Fitting a helical minibinder to an acidic site on a SprT-like protein

A surface crowded with carboxylates poses a chemical problem: a binder has to cover its few nonpolar side chains without stripping water from charges that it cannot pair. The target here, a SprT-like domain-containing protein from a Candidatus Acetothermia bacterium, presented such a surface to a two-helix minibinder of 71 residues. All structures and effects on binding were computed, and none was measured.

Target sequence: MPHRRKRLRWIKIGLARYELRWTIEGLRDGEEDGLFDPVGGTIKLHPELRDQPAEAFYVLVHELLHALIYTYGPRMSEAREEDLVTRWAMPLAEALVESGLVNLKEIKL

Starting binder: MRRSARAAYLFSWAYDRLERRIRRLEARIRALRANPSPGSAEEIAELRYRLRQAERQQEIVEEYAERVARR

A model of the two together, with the target as the first chain:
């Protein structure tokens, strides 16, 4: 058991619970490090990121922003949504880590 | 490691991931053009869309890095 069994299992956004999964299932090979899948009720992270907590957290923030837009809007095109999420994910992840609100050494992903 | 070093590290990682994605998409488009079949035109159009998205994302990540470097 090289890793602790206290992993984040799900994230609640609005009335929905999204299971956090370390899987390549449904990820486009060589293109996607994560995926928000509202139909399947999952947020996926590529398993290679298990040993890269800063990168995993950045990818998680990216997918969480998609989940927020899905849940609360506004409606926008796929291209516009990806532009917005890309612009915000890295600064948001930086703000959370640099403030100490998120400790990458103790994160339960 | 200093806090600003983490931001610089994430920029480099994200930029490199996008560069690899761009190279893979370009190679897939070249392969489809070299060996066309029914449906290749639609597949190339989809890959071009994804390629433009990856290139835009890389520009955004680079803009972020420029802001970080100016502080």
């Amino acid at each position: 058991m090289p890793h602790r069994r206290k992993r984040l299992r799900w994230i609640k956004i609005g009335l929905a619970r999204y299971e956090l999964r370390w899987t390549i299932e449904g990820l486009r090979d060589g293109e996607e490090d994560g995926l928000f899948d509202p139909v399947g009720g999952t947020i996926k992270l590529h398993p290679e990121l298990r040993d890269q907590p800063a990168e995993a957290f950045y990818v998680l923030v990216h997918e969480l922003l998609h989940a927020l837009i899905y849940t609360y809007g506004p409606r926008m095109s796929e291209a516009r949504e990806e532009d917005l999420v890309t612009r915000w994910a890295m600064p948001l992840a930086e703000a959370l880590v640099e403030s100490g609100l998120v400790n990458l050494k103790e994160i339960k992903l | 490691m200093r806090r600003s070093a983490r931001a610089a590290y994430l920029f480099s990682w994200a930029y490199d991931r996008l560069e690899r994605r761009i190279r893979r998409l370009e190679a897939r488009i070249r392969a489809l053009r070299a060996n066309p079949s029914p449906g290749s035109a639609e597949e190339i159009a989809e890959l071009r869309y994804r390629l433009r998205q990856a290139e835009r994302q890389q520009e955004i990540v680079e803009e972020y890095a420029e802001r970080v470097a100016r502080r």

Each candidate carried binder mutations made on the template, meaning the best design up to that point. Only a predicted improvement replaced the template.

The first candidate was p.Glu46Asp/p.Tyr64Phe. Glu46 had grazed target Arg28, while Tyr64 had rested on target Met90 and Pro91 and hydrogen-bonded to Glu94. With these mutations present, the binder's hold was predicted to loosen. Asp46 made no steady contact, Phe64 moved onto target Arg87, and binder Arg71 lost its salt bridge to target Glu94. Losing both polar links to that glutamate may have been the cost, although neither mutation was tried alone.

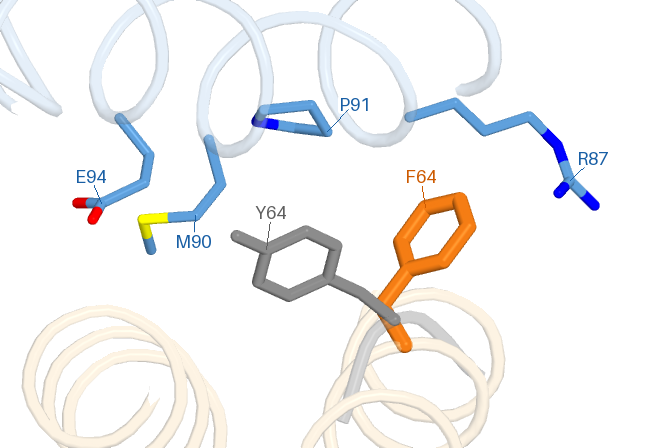
The p.Tyr64Phe site, with the old side chain gray, the new one orange, and target Arg87, Met90, Pro91 and Glu94 blue. Each close-up shows one of several predicted models, with close polar atoms joined by dashes; the discussion ignores those that don't recur across predictions.

In p.Arg6Leu/p.Arg24Tyr, the replaced Arg6 had leaned on target Val97, and Arg24 had paired with target Asp29 and touched Gly30. The predicted result was a gain in binding, and this candidate became the template. Leu6 kept the Val97 contact, while Tyr24 hydrogen-bonded to the backbone of target Asp29 and lay against Gly30 and Glu31. Leucine plausibly suited a nonpolar neighbour, and a flat ring a loop backbone, but the credit could not be divided.

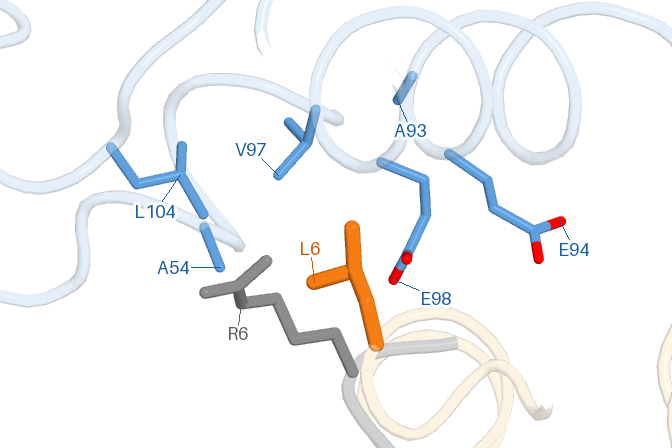
The p.Arg6Leu site near target Glu94, Val97, Glu98 and Leu104.

Next came p.Ser4Ala/p.Arg56Glu. Ser4 had brushed target Glu98, and Arg56 had formed a salt bridge with target Asp83, close to the like charge of Arg87. This variant was predicted to bind worse. Neither new residue held a steady contact, and Glu56 was probably repelled by the aspartate, though Ala4 may have contributed.

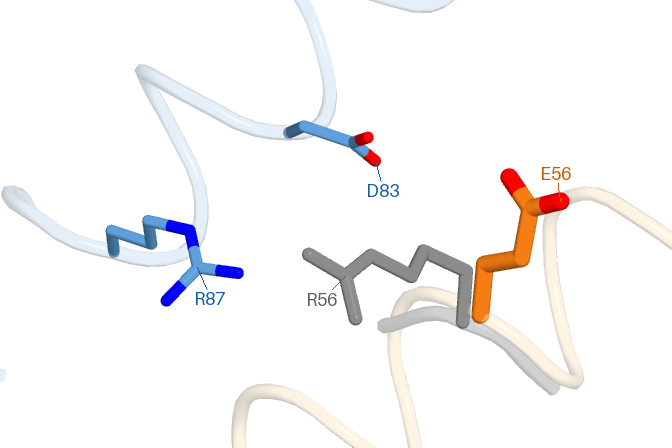
The p.Arg56Glu site with target Asp83 and Arg87.

The single mutation p.Arg56Val replaced the same partner of target Asp83 with an uncharged residue. Under it, the modelled interface became weaker. Val56 scarcely reached the aspartate, suggesting that losing the long, positive side chain was costly even without charge reversal.

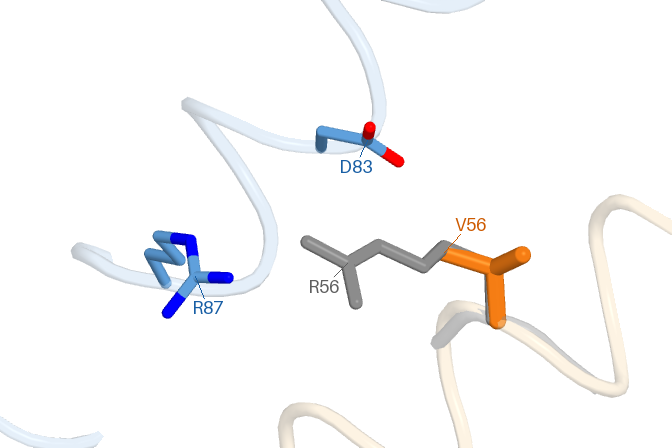
The p.Arg56Val site with target Asp83 and Arg87.

Candidate p.Phe11Ser removed a ring that had only grazed target Met90. Predicted binding improved, and Ser11 joined the template. The serine touched Met90 just as lightly, while binder Leu10 regained a contact with target Glu55. Removing bulk may have let the first helix settle, but the contacts at position 11 did not explain the gain.

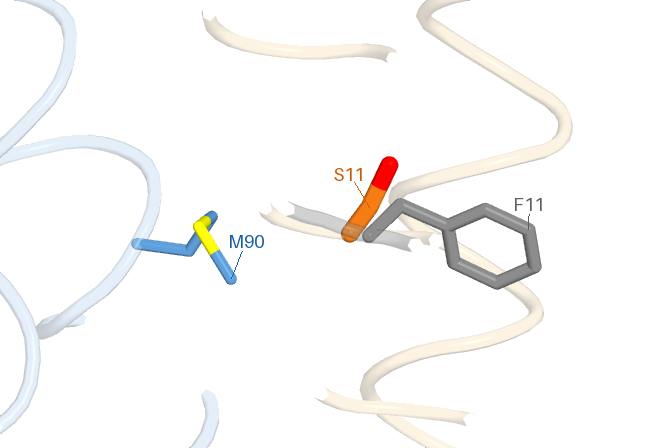
The p.Phe11Ser site with target Met90.

In p.Leu10Tyr/p.Tyr64Leu, the old Leu10 had sat among target Ala54, Glu55, Tyr58 and Met90, and Tyr64 had engaged target Met90, Pro91 and Glu94. With both mutations present, the hold was expected to loosen. Tyr10 hydrogen-bonded to the backbone of target Ala54 and reached Ala93, but left Glu55. Leu64 met target Arg87 and Met90, and target Glu94 again lost its links to binder positions 64 and 71, a possible cause of the decline.

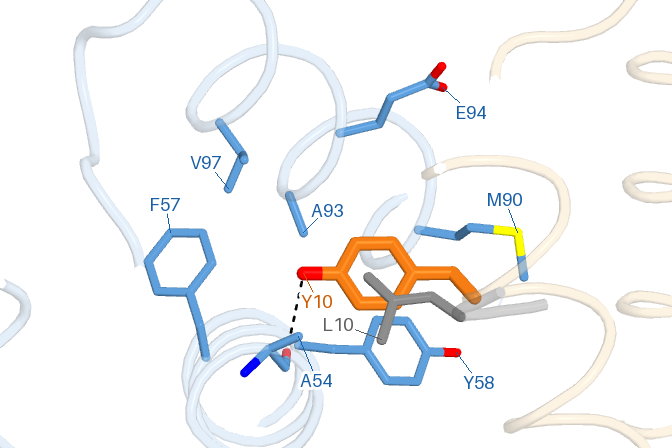
The p.Leu10Tyr site among target Ala54, Tyr58, Met90 and Ala93.

Candidate p.Leu10Lys/p.Tyr64Phe changed the same two neighbours of target Met90. The computed result was a large loss of binding relative to the template. Phe64 stayed on target Met90 and Pro91, without the hydrogen bond, while Lys10 made only glancing contacts. A charge in leucine's largely nonpolar seat was the likelier problem, since the earlier Phe64 candidate had suffered less, though on a different background.

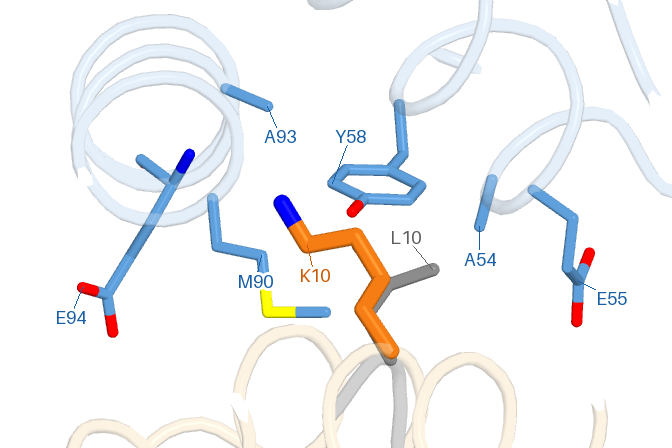
The p.Leu10Lys site among target Ala54, Glu55, Tyr58 and Met90.

Mutation p.Gln53Ile replaced a glutamine that had skimmed target Ala79 and Glu82. The variant was predicted to bind about as well as the template. Ile53 settled against target Glu78, Ala79 and Glu82, and binder Gln57 gained hydrogen bonds to target Glu82 and Thr86. The cost of dehydrating acidic groups may have offset these additions.

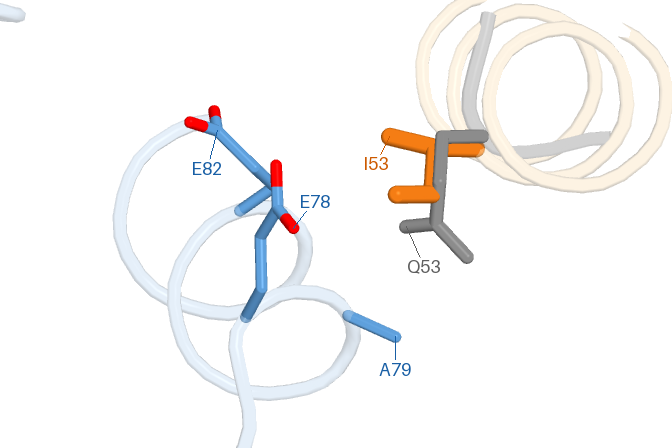
The p.Gln53Ile site with target Glu78, Ala79 and Glu82.

Candidate p.Ala7Met lengthened a side chain lying against target Glu94. The modelled interface became neither clearly stronger nor weaker. Met7 kept that contact and also reached target Met90, so there appeared to be room here but little reward for filling it.

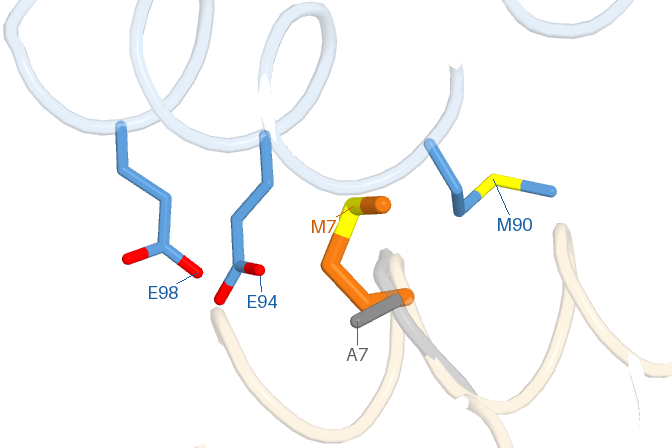
The p.Ala7Met site with target Met90, Glu94 and Glu98.

In p.Leu32Thr/p.Gln53Ile, Leu32 had lacked a steady target partner, and Gln53 had lightly touched target Ala79 and Glu82. Predicted binding was essentially unchanged. Thr32 found no partner either, Ile53 pressed on both target residues, and the hydrogen bonds from binder Gln57 reappeared, again without evident benefit.

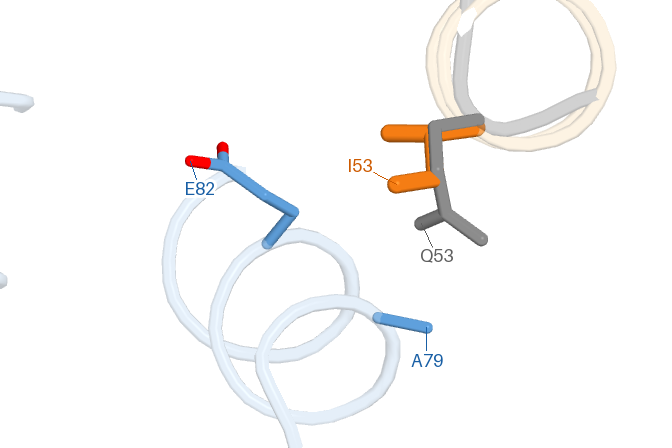
The p.Gln53Ile site with target Ala79 and Glu82.

Mutation p.Arg3Val removed an arginine that had paired with target Glu98 at the start but had no stable contact in the template. With valine present, the hold was predicted to stay much the same. Val3 was equally unengaged, suggesting that this loop position contributed little.

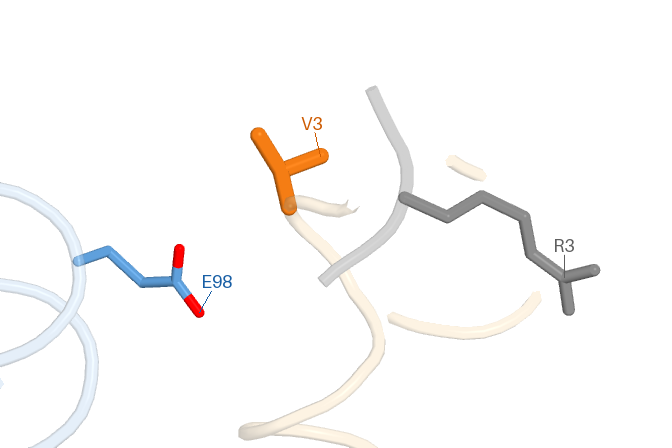
The p.Arg3Val site with target Glu98.

Candidate p.Arg48Glu reversed a charge with no steady target contact. The computed result was near parity with the template. Glu48 also stayed clear of the target, and although binder Arg28 lost its salt bridge to target Glu31, that pair seemed dispensable.

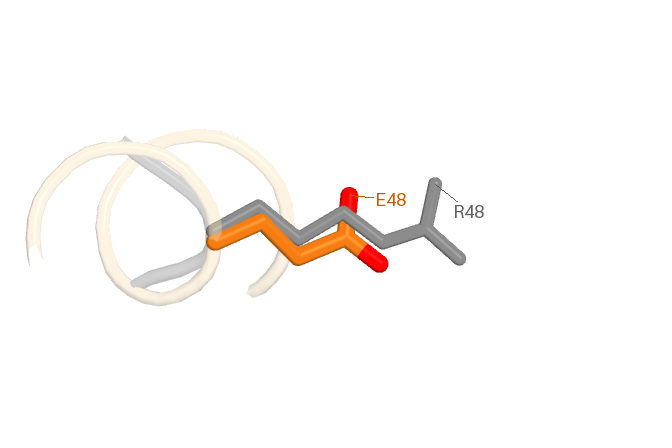
The p.Arg48Glu site, with no target residue close enough to draw.

Mutation p.Ser4Asp altered a serine at the fringe of target Glu94 and Glu98. The variant was predicted to bind much as before. Asp4 held no contact, perhaps because the loop let it avoid both acids.

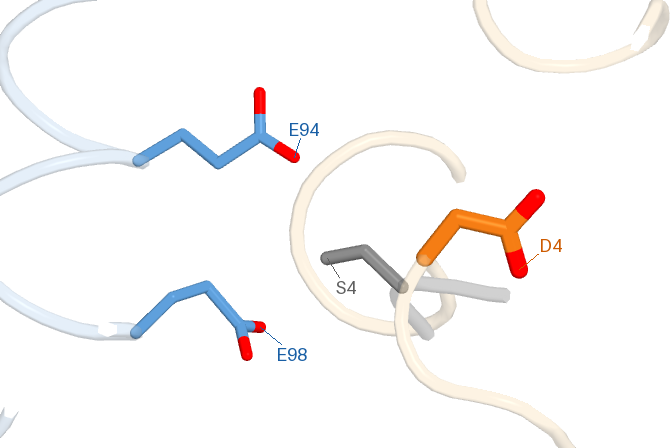
The p.Ser4Asp site with target Glu94 and Glu98.

Candidate p.Ala65Gly trimmed a second-helix residue without a steady target partner. Under this mutation, the modelled interface kept about the same strength. Gly65 remained unengaged, which probably explained the tolerance, and closer contact between binder Ser11 and target Met90 brought no evident gain.

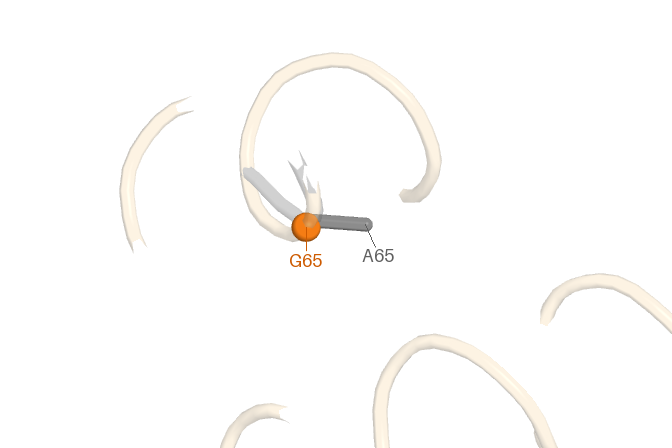
The p.Ala65Gly site, with no target residue within drawing range.

In p.Trp13Arg/p.Arg56Ser, Trp13 had covered target Leu49, Glu55, Tyr58 and Val59, and Arg56 had paired with target Asp83. Predicted binding weakened. Binder Arg13 and Arg17 both formed salt bridges with target Glu55, while Ser56 hardly reached Asp83. The new ion pairs apparently could not repay the combined loss of the indole's packing and the old salt bridge.

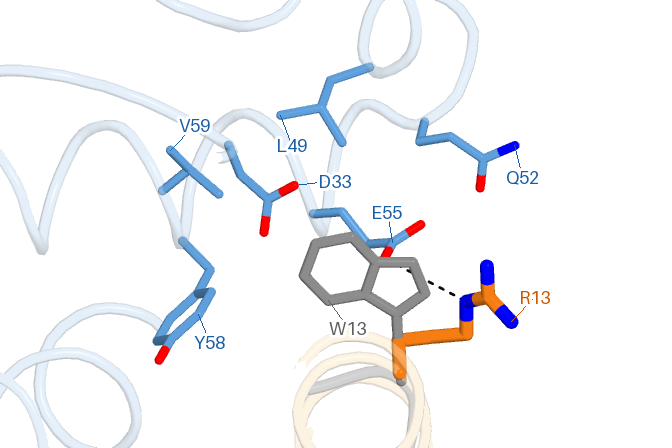
The p.Trp13Arg site among target Leu49, Glu55, Tyr58 and Val59.

Candidate p.Arg17Phe/p.Val61Tyr replaced an arginine bridging target Asp33 and Glu48 and a valine grazing target Thr86. With both present, the hold was predicted to loosen greatly. The binder could not be placed reliably, so no new contacts could be read. Abandoned carboxylates or crowding by tyrosine were possible causes.

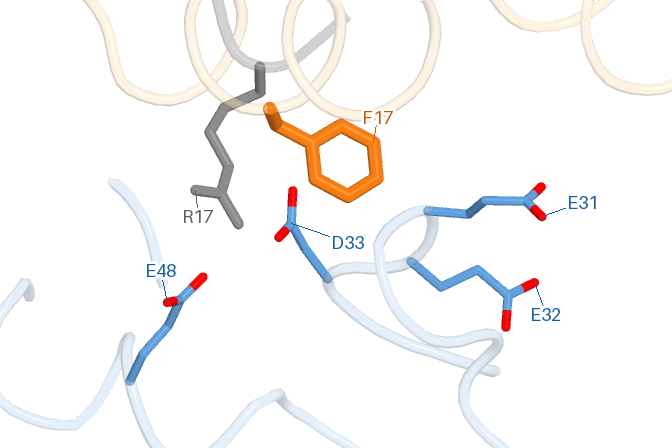
The p.Arg17Phe site, with the variant overlaid on the template's pose, near target Glu31, Glu32, Asp33 and Glu48.

Mutation p.Leu18Tyr enlarged a residue with no steady target contact. Computed binding was about level with the template. Tyr18 only brushed target Tyr58, His62 and Thr86, presumably too lightly to matter.

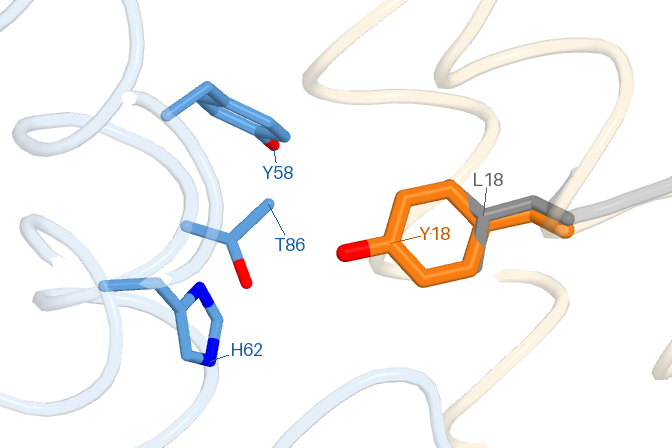
The p.Leu18Tyr site with target Tyr58, His62 and Thr86.

The best design overall therefore carried p.Arg6Leu/p.Phe11Ser/p.Arg24Tyr and was predicted to bind far better than the starting binder.

Final binder: MRRSALAAYLSSWAYDRLERRIRYLEARIRALRANPSPGSAEEIAELRYRLRQAERQQEIVEEYAERVARR

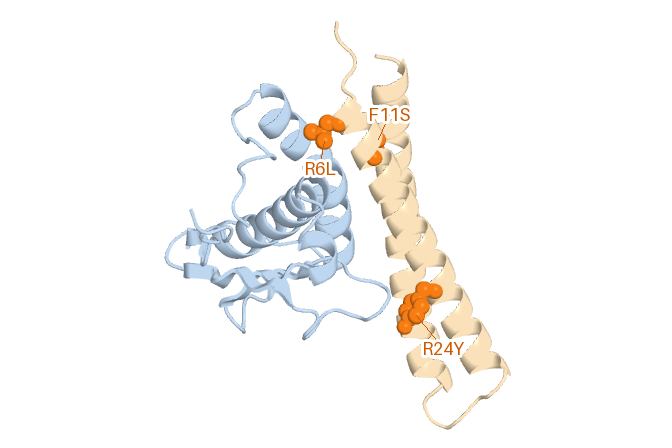
The final complex, with the target pale blue, the binder pale orange, and side chains that differ from the start as orange spheres.

The predictions favored a nonpolar centre surrounded by matched polar groups. Binder Leu10 and Trp13 covered the patch around target Tyr58, while binder Tyr64 offered a ring to target Met90 and Pro91 and a hydroxyl to Glu94. Arginine suited binder position 56, opposite target Asp83, and apparently position 17, opposite target Asp33 and Glu48. Binder Leu6 and Tyr24 were favored together, against target Val97 and the Asp29 to Glu31 loop respectively, and serine was preferred to phenylalanine at position 11. Of these preferences, only those at 11 and 56 rested on single mutations. The predictions disfavored candidates that put charge at 10 or 13, removed arginine from 17 or 56, or gave up tyrosine at 64, and they offered little for extra contact at 7, 18 or 53.